A helical minibinder against a Xanthomonas DUF4142 protein

The starting design was a 64-residue minibinder of four helices, modelled against a DUF4142 domain-containing protein from Xanthomonas campestris pv. campestris.

Target: MTPSAIRSTLQALGALSVFHEQERTLAQLAVTKGAVGEVLEFARKMDQAHSAALTDLSRFGPDRSSAQAKSTLAQFETGRKRLDGLHAQEFEREYLQASVISHEKALAVLDAQVSSEPGSSDLGKELKRERDMIAEHLEHARGLKAKRTQTH

Starting binder: MTAKEELRKFFKENPKLHAALVSAFDRVVAIDPDSGDEMLALFFEDPEEIEAFKELAEEYKASQ

Predicted structure:
């Protein structure tokens, strides 16, 4: 048996494309919901960075109809519905938690499925750039989440 | 060959991938166990594969 997601860099591209699109959508929701301070700053960064990454990835033909891409979308839709019902500080806490979890998942996709792509190729360079960006986003979200649990 | 035996062979041939997946899974589960299952569903289509991964992950951590 070979896990289907691990066998296909092309499925990884589709899942990453959806991830970027949906992170942009969640960031826009955070702004609309009235996030403030550092969470607003984080959301504006997510909107901008993932919009750019979505565009940069598009030239590599991500297959957004793959099983992995569809599963990624379904998970984001479930999370967005949950977040849409929240307000103020509860929304911000859950938005940061969702961001931490989604970025962990995206890194796992990259780590499991990037090893077959040469680092010197145009795609390999893009995937490395995206991995570095996602890792930085993850640490930013974790730091903000940690601050909120320390307010007691 | 069982799903677990096949996955064990695959991870033996891909040790960095194995370590990365176990680490990511543990970090996600620590936040929310349901999110851990969602993460595995990104990589495995069959529940048997998901359960095999969880068993191997426990063995891997026990061996560290």
């Amino acid at each position: 048996m070979t896990p289907s997601a691990i066998r296909s860099t092309l499925q990884a591209l589709g899942a990453l494309s959806v991830f970027h699109e949906q992170e942009r959508t969640l960031a826009q929701l955070a702004v609309t919901k009235g996030a403030v301070g550092e969470v607003l700053e984080f959301a504006r960064k997510m909107d901008q960075a993932h919009s750019a990454a979505l565009t940069d990835l598009s030239r590599f033909g991500p297959d957004r109809s793959s099983a992995q891409a569809k599963s990624t979308l379904a998970q984001f839709e479930t999370g967005r519905k949950r977040l849409d019902g929240l307000h103020a500080q509860e929304f911000e806490r859950e938005y940061l938690q969702a961001s931490v979890i989604s970025h962990e998942k995206a890194l796992a996709v990259l780590d499991a499925q990037v090893s077959s792509e040469p680092g010197s190729s145009d795609l390999g360079k893009e995937l490395k750039r995206e991995r570095d960006m996602i890792a930085e986003h993850l640490e930013h979200a974790r730091g903000l989440k940690a601050k909120r649990t320390q307010t007691h | 060959m069982t799903a677990k035996e096949e996955l064990r062979k695959f991870f033996k041939e891909n040790p960095k991938l194995h370590a990365a997946l176990v680490s990511a899974f543990d970090r996600v589960v620590a936040i929310d166990p349901d999110s851990g299952d969602e993460m595995l569903a990104l990589f495995f289509e069959d529940p048997e594969e998901i359960e095999a991964f969880k068993e191997l992950a426990e063995e891997y951590k026990a061996s560290q």

The binder's second and third helices lay against a helical stretch of the target from Gln97 to Ala112, with the third also reaching target Ser71 and Gln75. Its first helix met the target's N-terminal segment. All structures and binding outcomes here were computed, and none was measured. Each design was compared with its parent, the best design up to that point.

The first design combined L7M, V28F and F43R, and their predicted effect was to reduce binding sharply. No reliable pose emerged. Binder Phe43 had rested on target Ala108, Val109 and Ala112, a nonpolar patch probably ill suited to arginine, while Val28 had touched target Glu104.

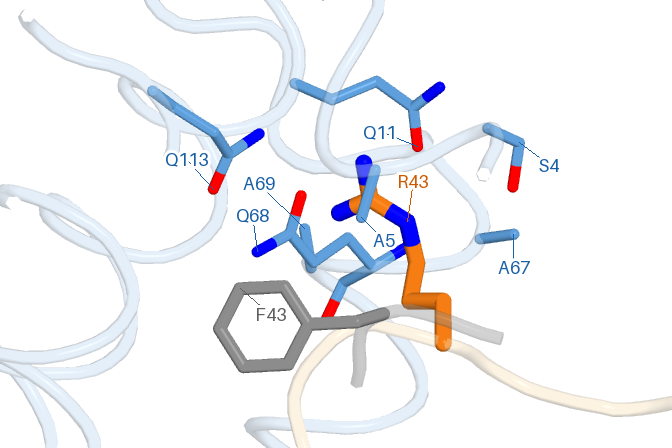
F43R laid onto the parent's pose near target Ala5, Gln68 and Gln113, with the old side chain gray, the new one orange and target residues blue. Dashes in these pictures mark polar contacts in a single prediction; a bond that most other predictions lack is treated as absent in the text.

With E6R, I31E and L42F, the modelled complex seemed much more loosely bound. Binder Arg6 lost the hydrogen bond that glutamate had made to the backbone of target Met1. Phe42 left target Ser71 and Lys105 for a site including Ala12 and Ala15. Glu31 gained a salt bridge to target Lys145, which evidently did not compensate.

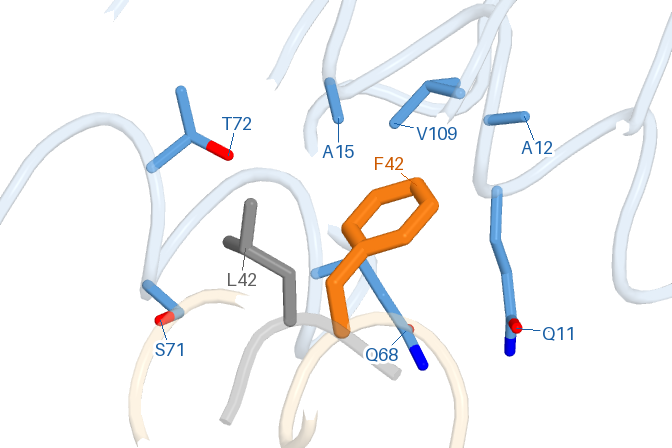
L42F with target Ala12, Ala15, Ser71 and Val109.

V28A and F44M were predicted to render the binder far less potent. It could not be placed with confidence. Alanine may have been too short to replace binder Val28 against target Glu104, but Phe44, which had no stable target contact, might also have mattered to the binder's fold.

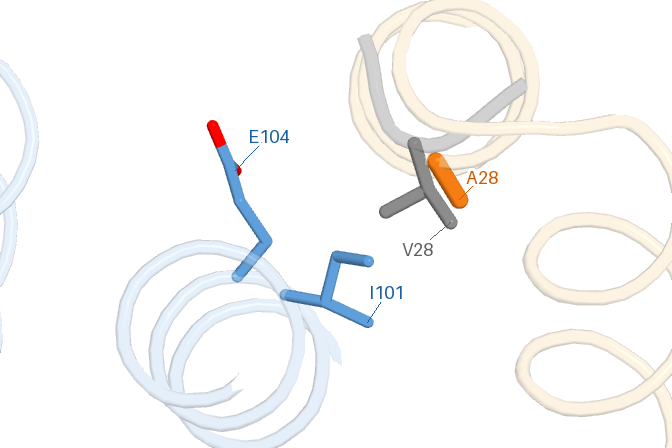
V28A laid onto the parent's pose beside target Ile101 and Glu104.

Against the parent, E6K, F44K and E49P likely lost heavily on predicted binding. The pose was again uncertain. Lysine could not accept a hydrogen bond as binder Glu6 had from target Met1, and proline may have disturbed the binder's fourth helix.

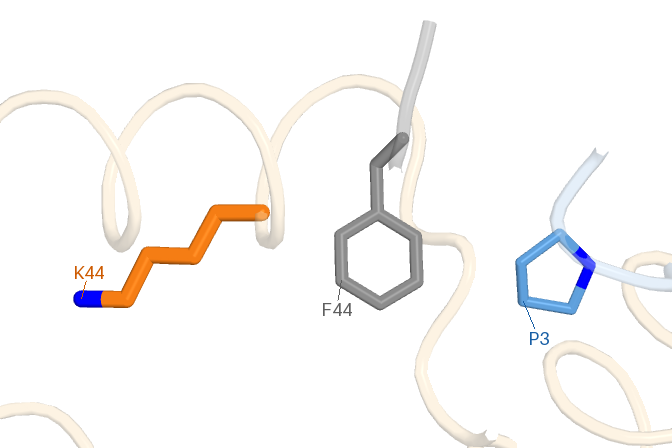
F44K laid onto the parent's pose near target Pro3.

With E6R and F43W, the computed association seemed to deteriorate. Binder Arg6 gave up target Met1 and only grazed Pro3. Trp43 kept target Ala108 but lost Val109 and Ala112, suggesting that the larger ring fitted this patch less well.

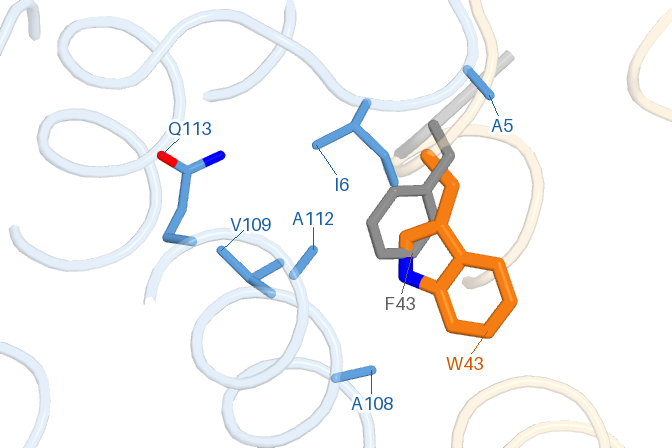
F43W with target Ala108, Val109 and Ala112.

What L17G, S35E and A62K did, in the prediction, was to boost binding. Binder Glu35 kept serine's contact with target Ile101 and added a salt bridge to Lys105, a plausible source of the gain. Gly17 surrendered leucine's packing on target Ile6 and Ala112, but binder Phe43 now reached Ile6 and binder Asn14 hydrogen-bonded to the Ala112 backbone. Lys62 stayed clear of the target. All three substitutions were carried forward in the new parent.

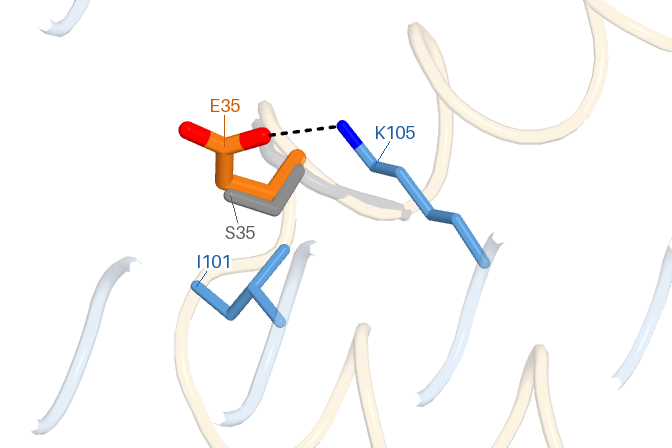
S35E beside target Ile101 and Lys105.

With A20K, E35F and F43M, the complex was predicted to be much more loosely bound. No dependable pose was found. The substitutions altered binder Ala20, which had sat against target Asp111, removed the charge that paired with target Lys105, and replaced the ring lying on target Ile6, Ala108, Val109 and Gln113.

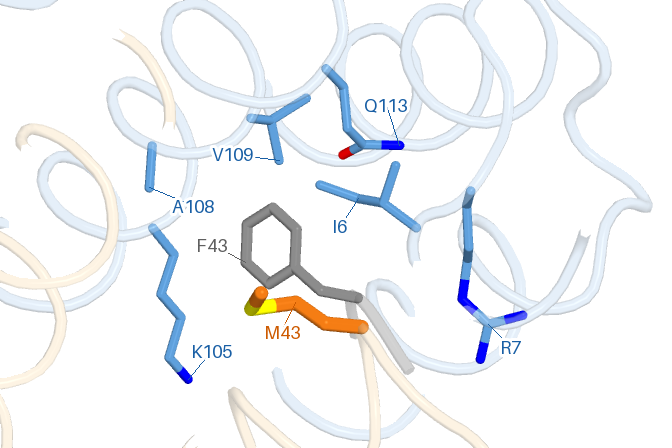
F43M laid onto the parent's pose among target Ile6, Ala108, Val109 and Gln113.

E6D, E35Y and E45R appeared to make the binder far less potent in the model. The pose shifted, and binder Asp6 made no lasting contact. Tyr35 packed on target Gln75 and Lys105 without a salt bridge, while Arg45 traded glutamate's bridge to target Arg7 for a hydrogen bond to the Ser4 backbone. Losing both charge pairs may have been costly.

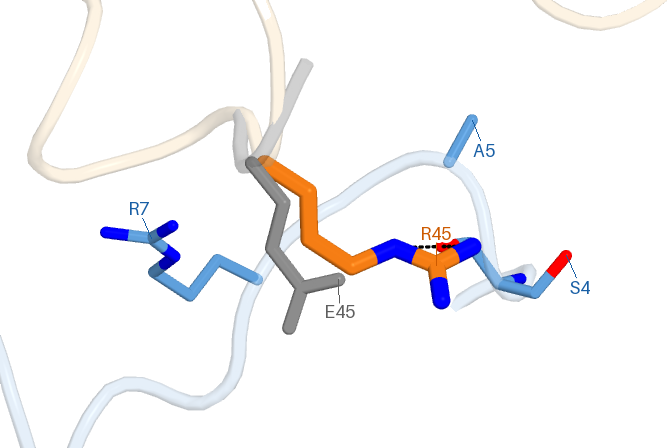
E45R near target Ser4, Ala5 and Arg7, with the old binder laid onto the new pose.

Against the parent, L21K, E45R and E49D likely lost by a wide margin on computed binding. The binder had no convincing placement. Arginine at position 45 would have faced the like charge of target Arg7, and the shorter Asp49 might have missed glutamate's hydrogen bond to target Ser4.

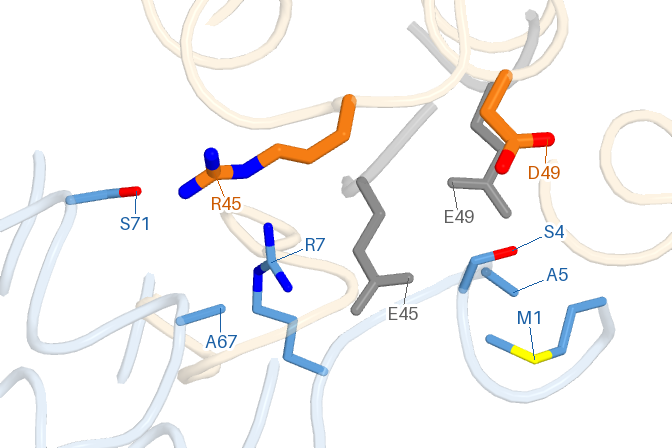
E49D and E45R laid onto the parent's pose near target Ser4, Ala5 and Arg7.

With F10E and H18F, the predicted association seemed to improve. Binder Phe10 had packed on target Ile6, whereas Glu10 lay against Ser4 and Ala5 and hydrogen-bonded to the backbone of Ala5 and Ile6. Backbone amides in a loop are good partners for a carboxylate, which may explain the gain despite the loss of binder Glu45's salt bridge. Position 18 had no regular target contact before or after. Both substitutions passed into the new parent.

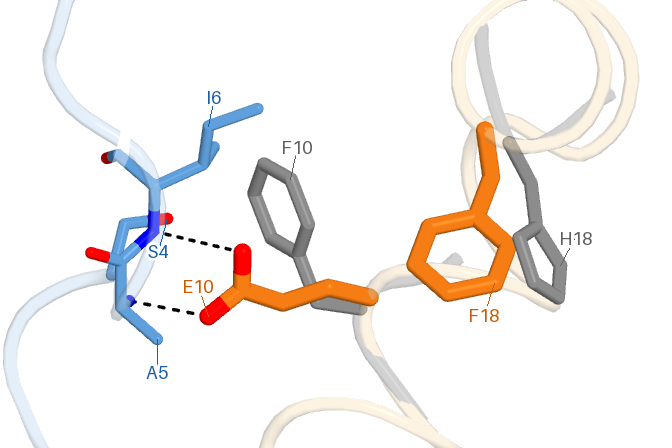
F10E and H18F, shown with target Ser4, Ala5 and Ile6.

The predicted effect of E6D and I31V was to reduce binding greatly. Each shortened a binder side chain by one carbon. Asp6 lost glutamate's contact with target Thr2, while Val31 still touched target Gln97 and Ile101. These small changes did not readily explain so large a loss.

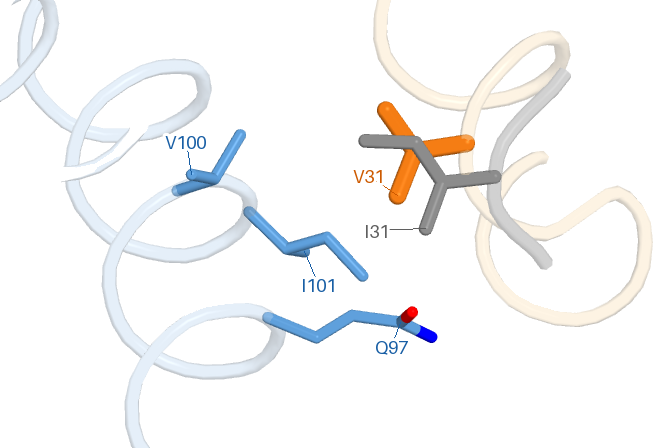
I31V beside target Gln97, Val100 and Ile101.

With E6R, G17L and M39F, the modelled complex seemed far more loosely bound. Binder Leu17 regained target Ile6 and Ala112, and Phe39 added target Ala108 to methionine's contact with Lys105. However, Arg6 left target Thr2, and the hydrogen bonds from binder Glu10 to target Ile6 and binder Asn14 to target Ala112 disappeared. The added bulk may have displaced these polar contacts.

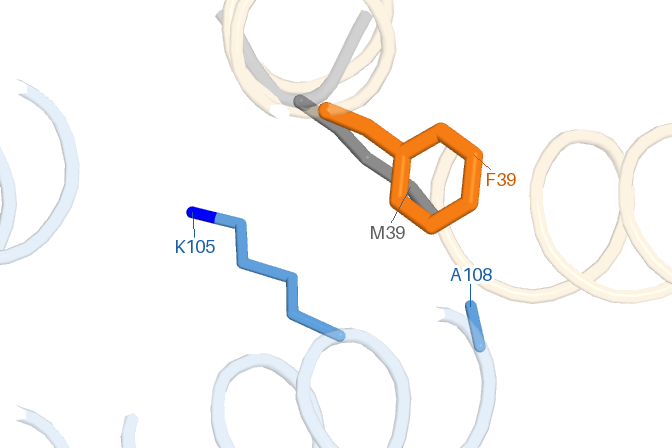
M39F beside target Lys105 and Ala108.

R27K, I31Q and L42W were expected to leave the binder much less potent. Binder Lys27 lost arginine's salt bridge to target Glu104, and Gln31 hydrogen-bonded there instead of packing on target Gln97 and Ile101. Trp42 reached target Ala15, Phe19 and Phe76, but the pose shifted and binder Glu10 lost its hydrogen bonds. Broader packing at one position apparently did not repay losses elsewhere.

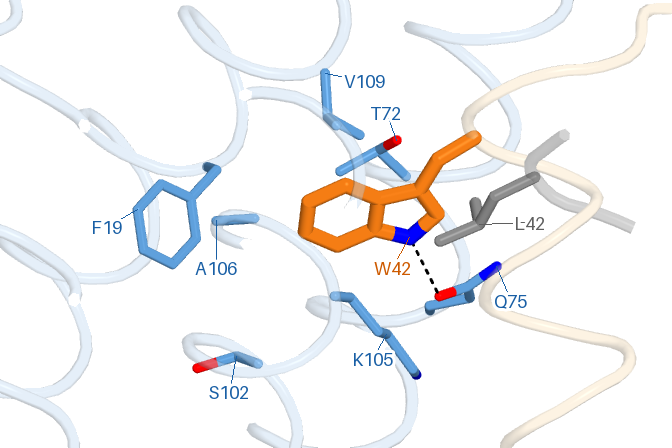
L42W among target Phe19, Thr72, Gln75, Lys105 and Val109.

Against the parent, M39F and L42Q likely lost badly on predicted binding. No trustworthy pose resulted. Binder Met39 and Leu42 had both packed on target Lys105, whose long hydrocarbon stem may have been poorly served by a rigid ring and a polar amide.

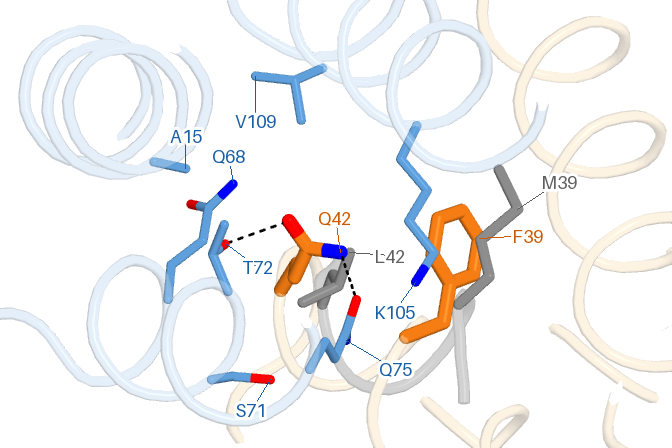
L42Q and M39F laid onto the parent's pose near target Ser71, Gln75 and Lys105.

With M39L and L42M, the computed association seemed to weaken. Both binder residues still touched target Lys105, but Met42 lost target Ser71, and the backbone hydrogen bonds from binder Ala41 and Phe43 to target Arg7 vanished. Side-chain shape therefore seemed to matter even when nonpolar character was preserved.

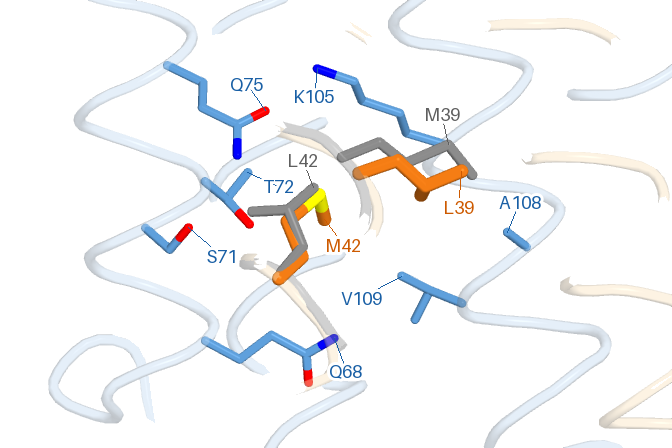
L42M and M39L with target Ser71, Gln75 and Lys105.

What L7V, E38H and E49W did, by prediction, was to leave binding about as it was. Binder Val7, like leucine, only brushed target Ala5. His38 kept the backbone hydrogen bond to target Gln75 and added packing there, while Trp49 extended from target Ala5 to Ser4. Binder Glu10 and Leu42 each lost a hydrogen bond, perhaps offsetting these gains. The parent was retained.

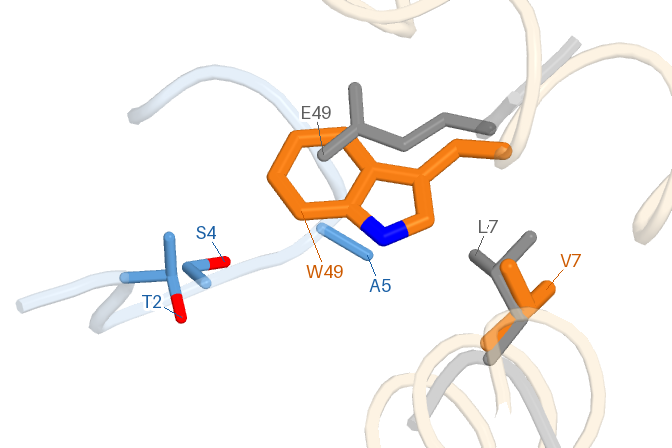
E49W and L7V near target Thr2, Ser4 and Ala5.

With E38G and F43Y, the complex was predicted to be far more loosely bound. Its pose was unresolved. Binder residue 38 had bonded to target Gln75 through its backbone, but glycine may have destabilized that helix. Tyrosine would also have brought a hydroxyl to the largely nonpolar target patch under binder Phe43.

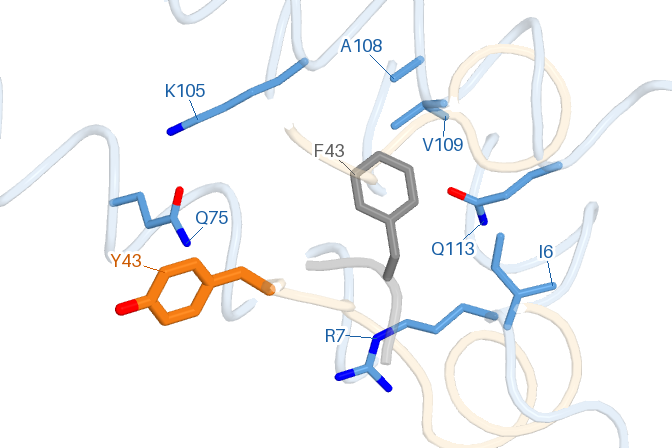
F43Y laid onto the parent's pose among target Ile6, Ala108, Val109 and Gln113.

The best design overall carried F10E, L17G, H18F, S35E and A62K. Its interface was modelled with confidence, and it was predicted to bind far better than the starting design.

Final binder: MTAKEELRKEFKENPKGFAALVSAFDRVVAIDPDEGDEMLALFFEDPEEIEAFKELAEEYKKSQ

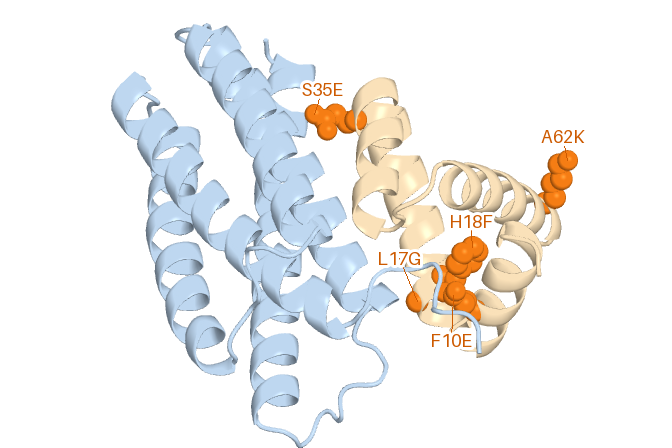
The final complex, with the target pale blue, the binder pale orange and the side chains that differ from the start as orange spheres.

Because substitutions always came in groups, their individual effects remained inferences. The predictions favored a nonpolar center on the binder: Phe43 on target Ile6, Ala108 and Val109, Met39 and Leu42 around target Lys105, Ile31 on target Ile101, and Val28 against target Glu104. Every design that altered one of these was predicted to bind worse.

Around that center, they favored complementary charges, with binder Glu35 facing target Lys105 and binder Arg27 facing target Glu104. They also favored binder Glu6 and Glu10 along the target's N-terminal segment, and a small residue at binder position 17, which may have let Asn14 reach the target backbone. Binder positions 7, 38 and 49 tolerated some change. The predictions argued against larger rings or polar groups in the center, basic or shortened side chains at binder position 6, and extra packing gained at the expense of hydrogen bonds to the target's backbone.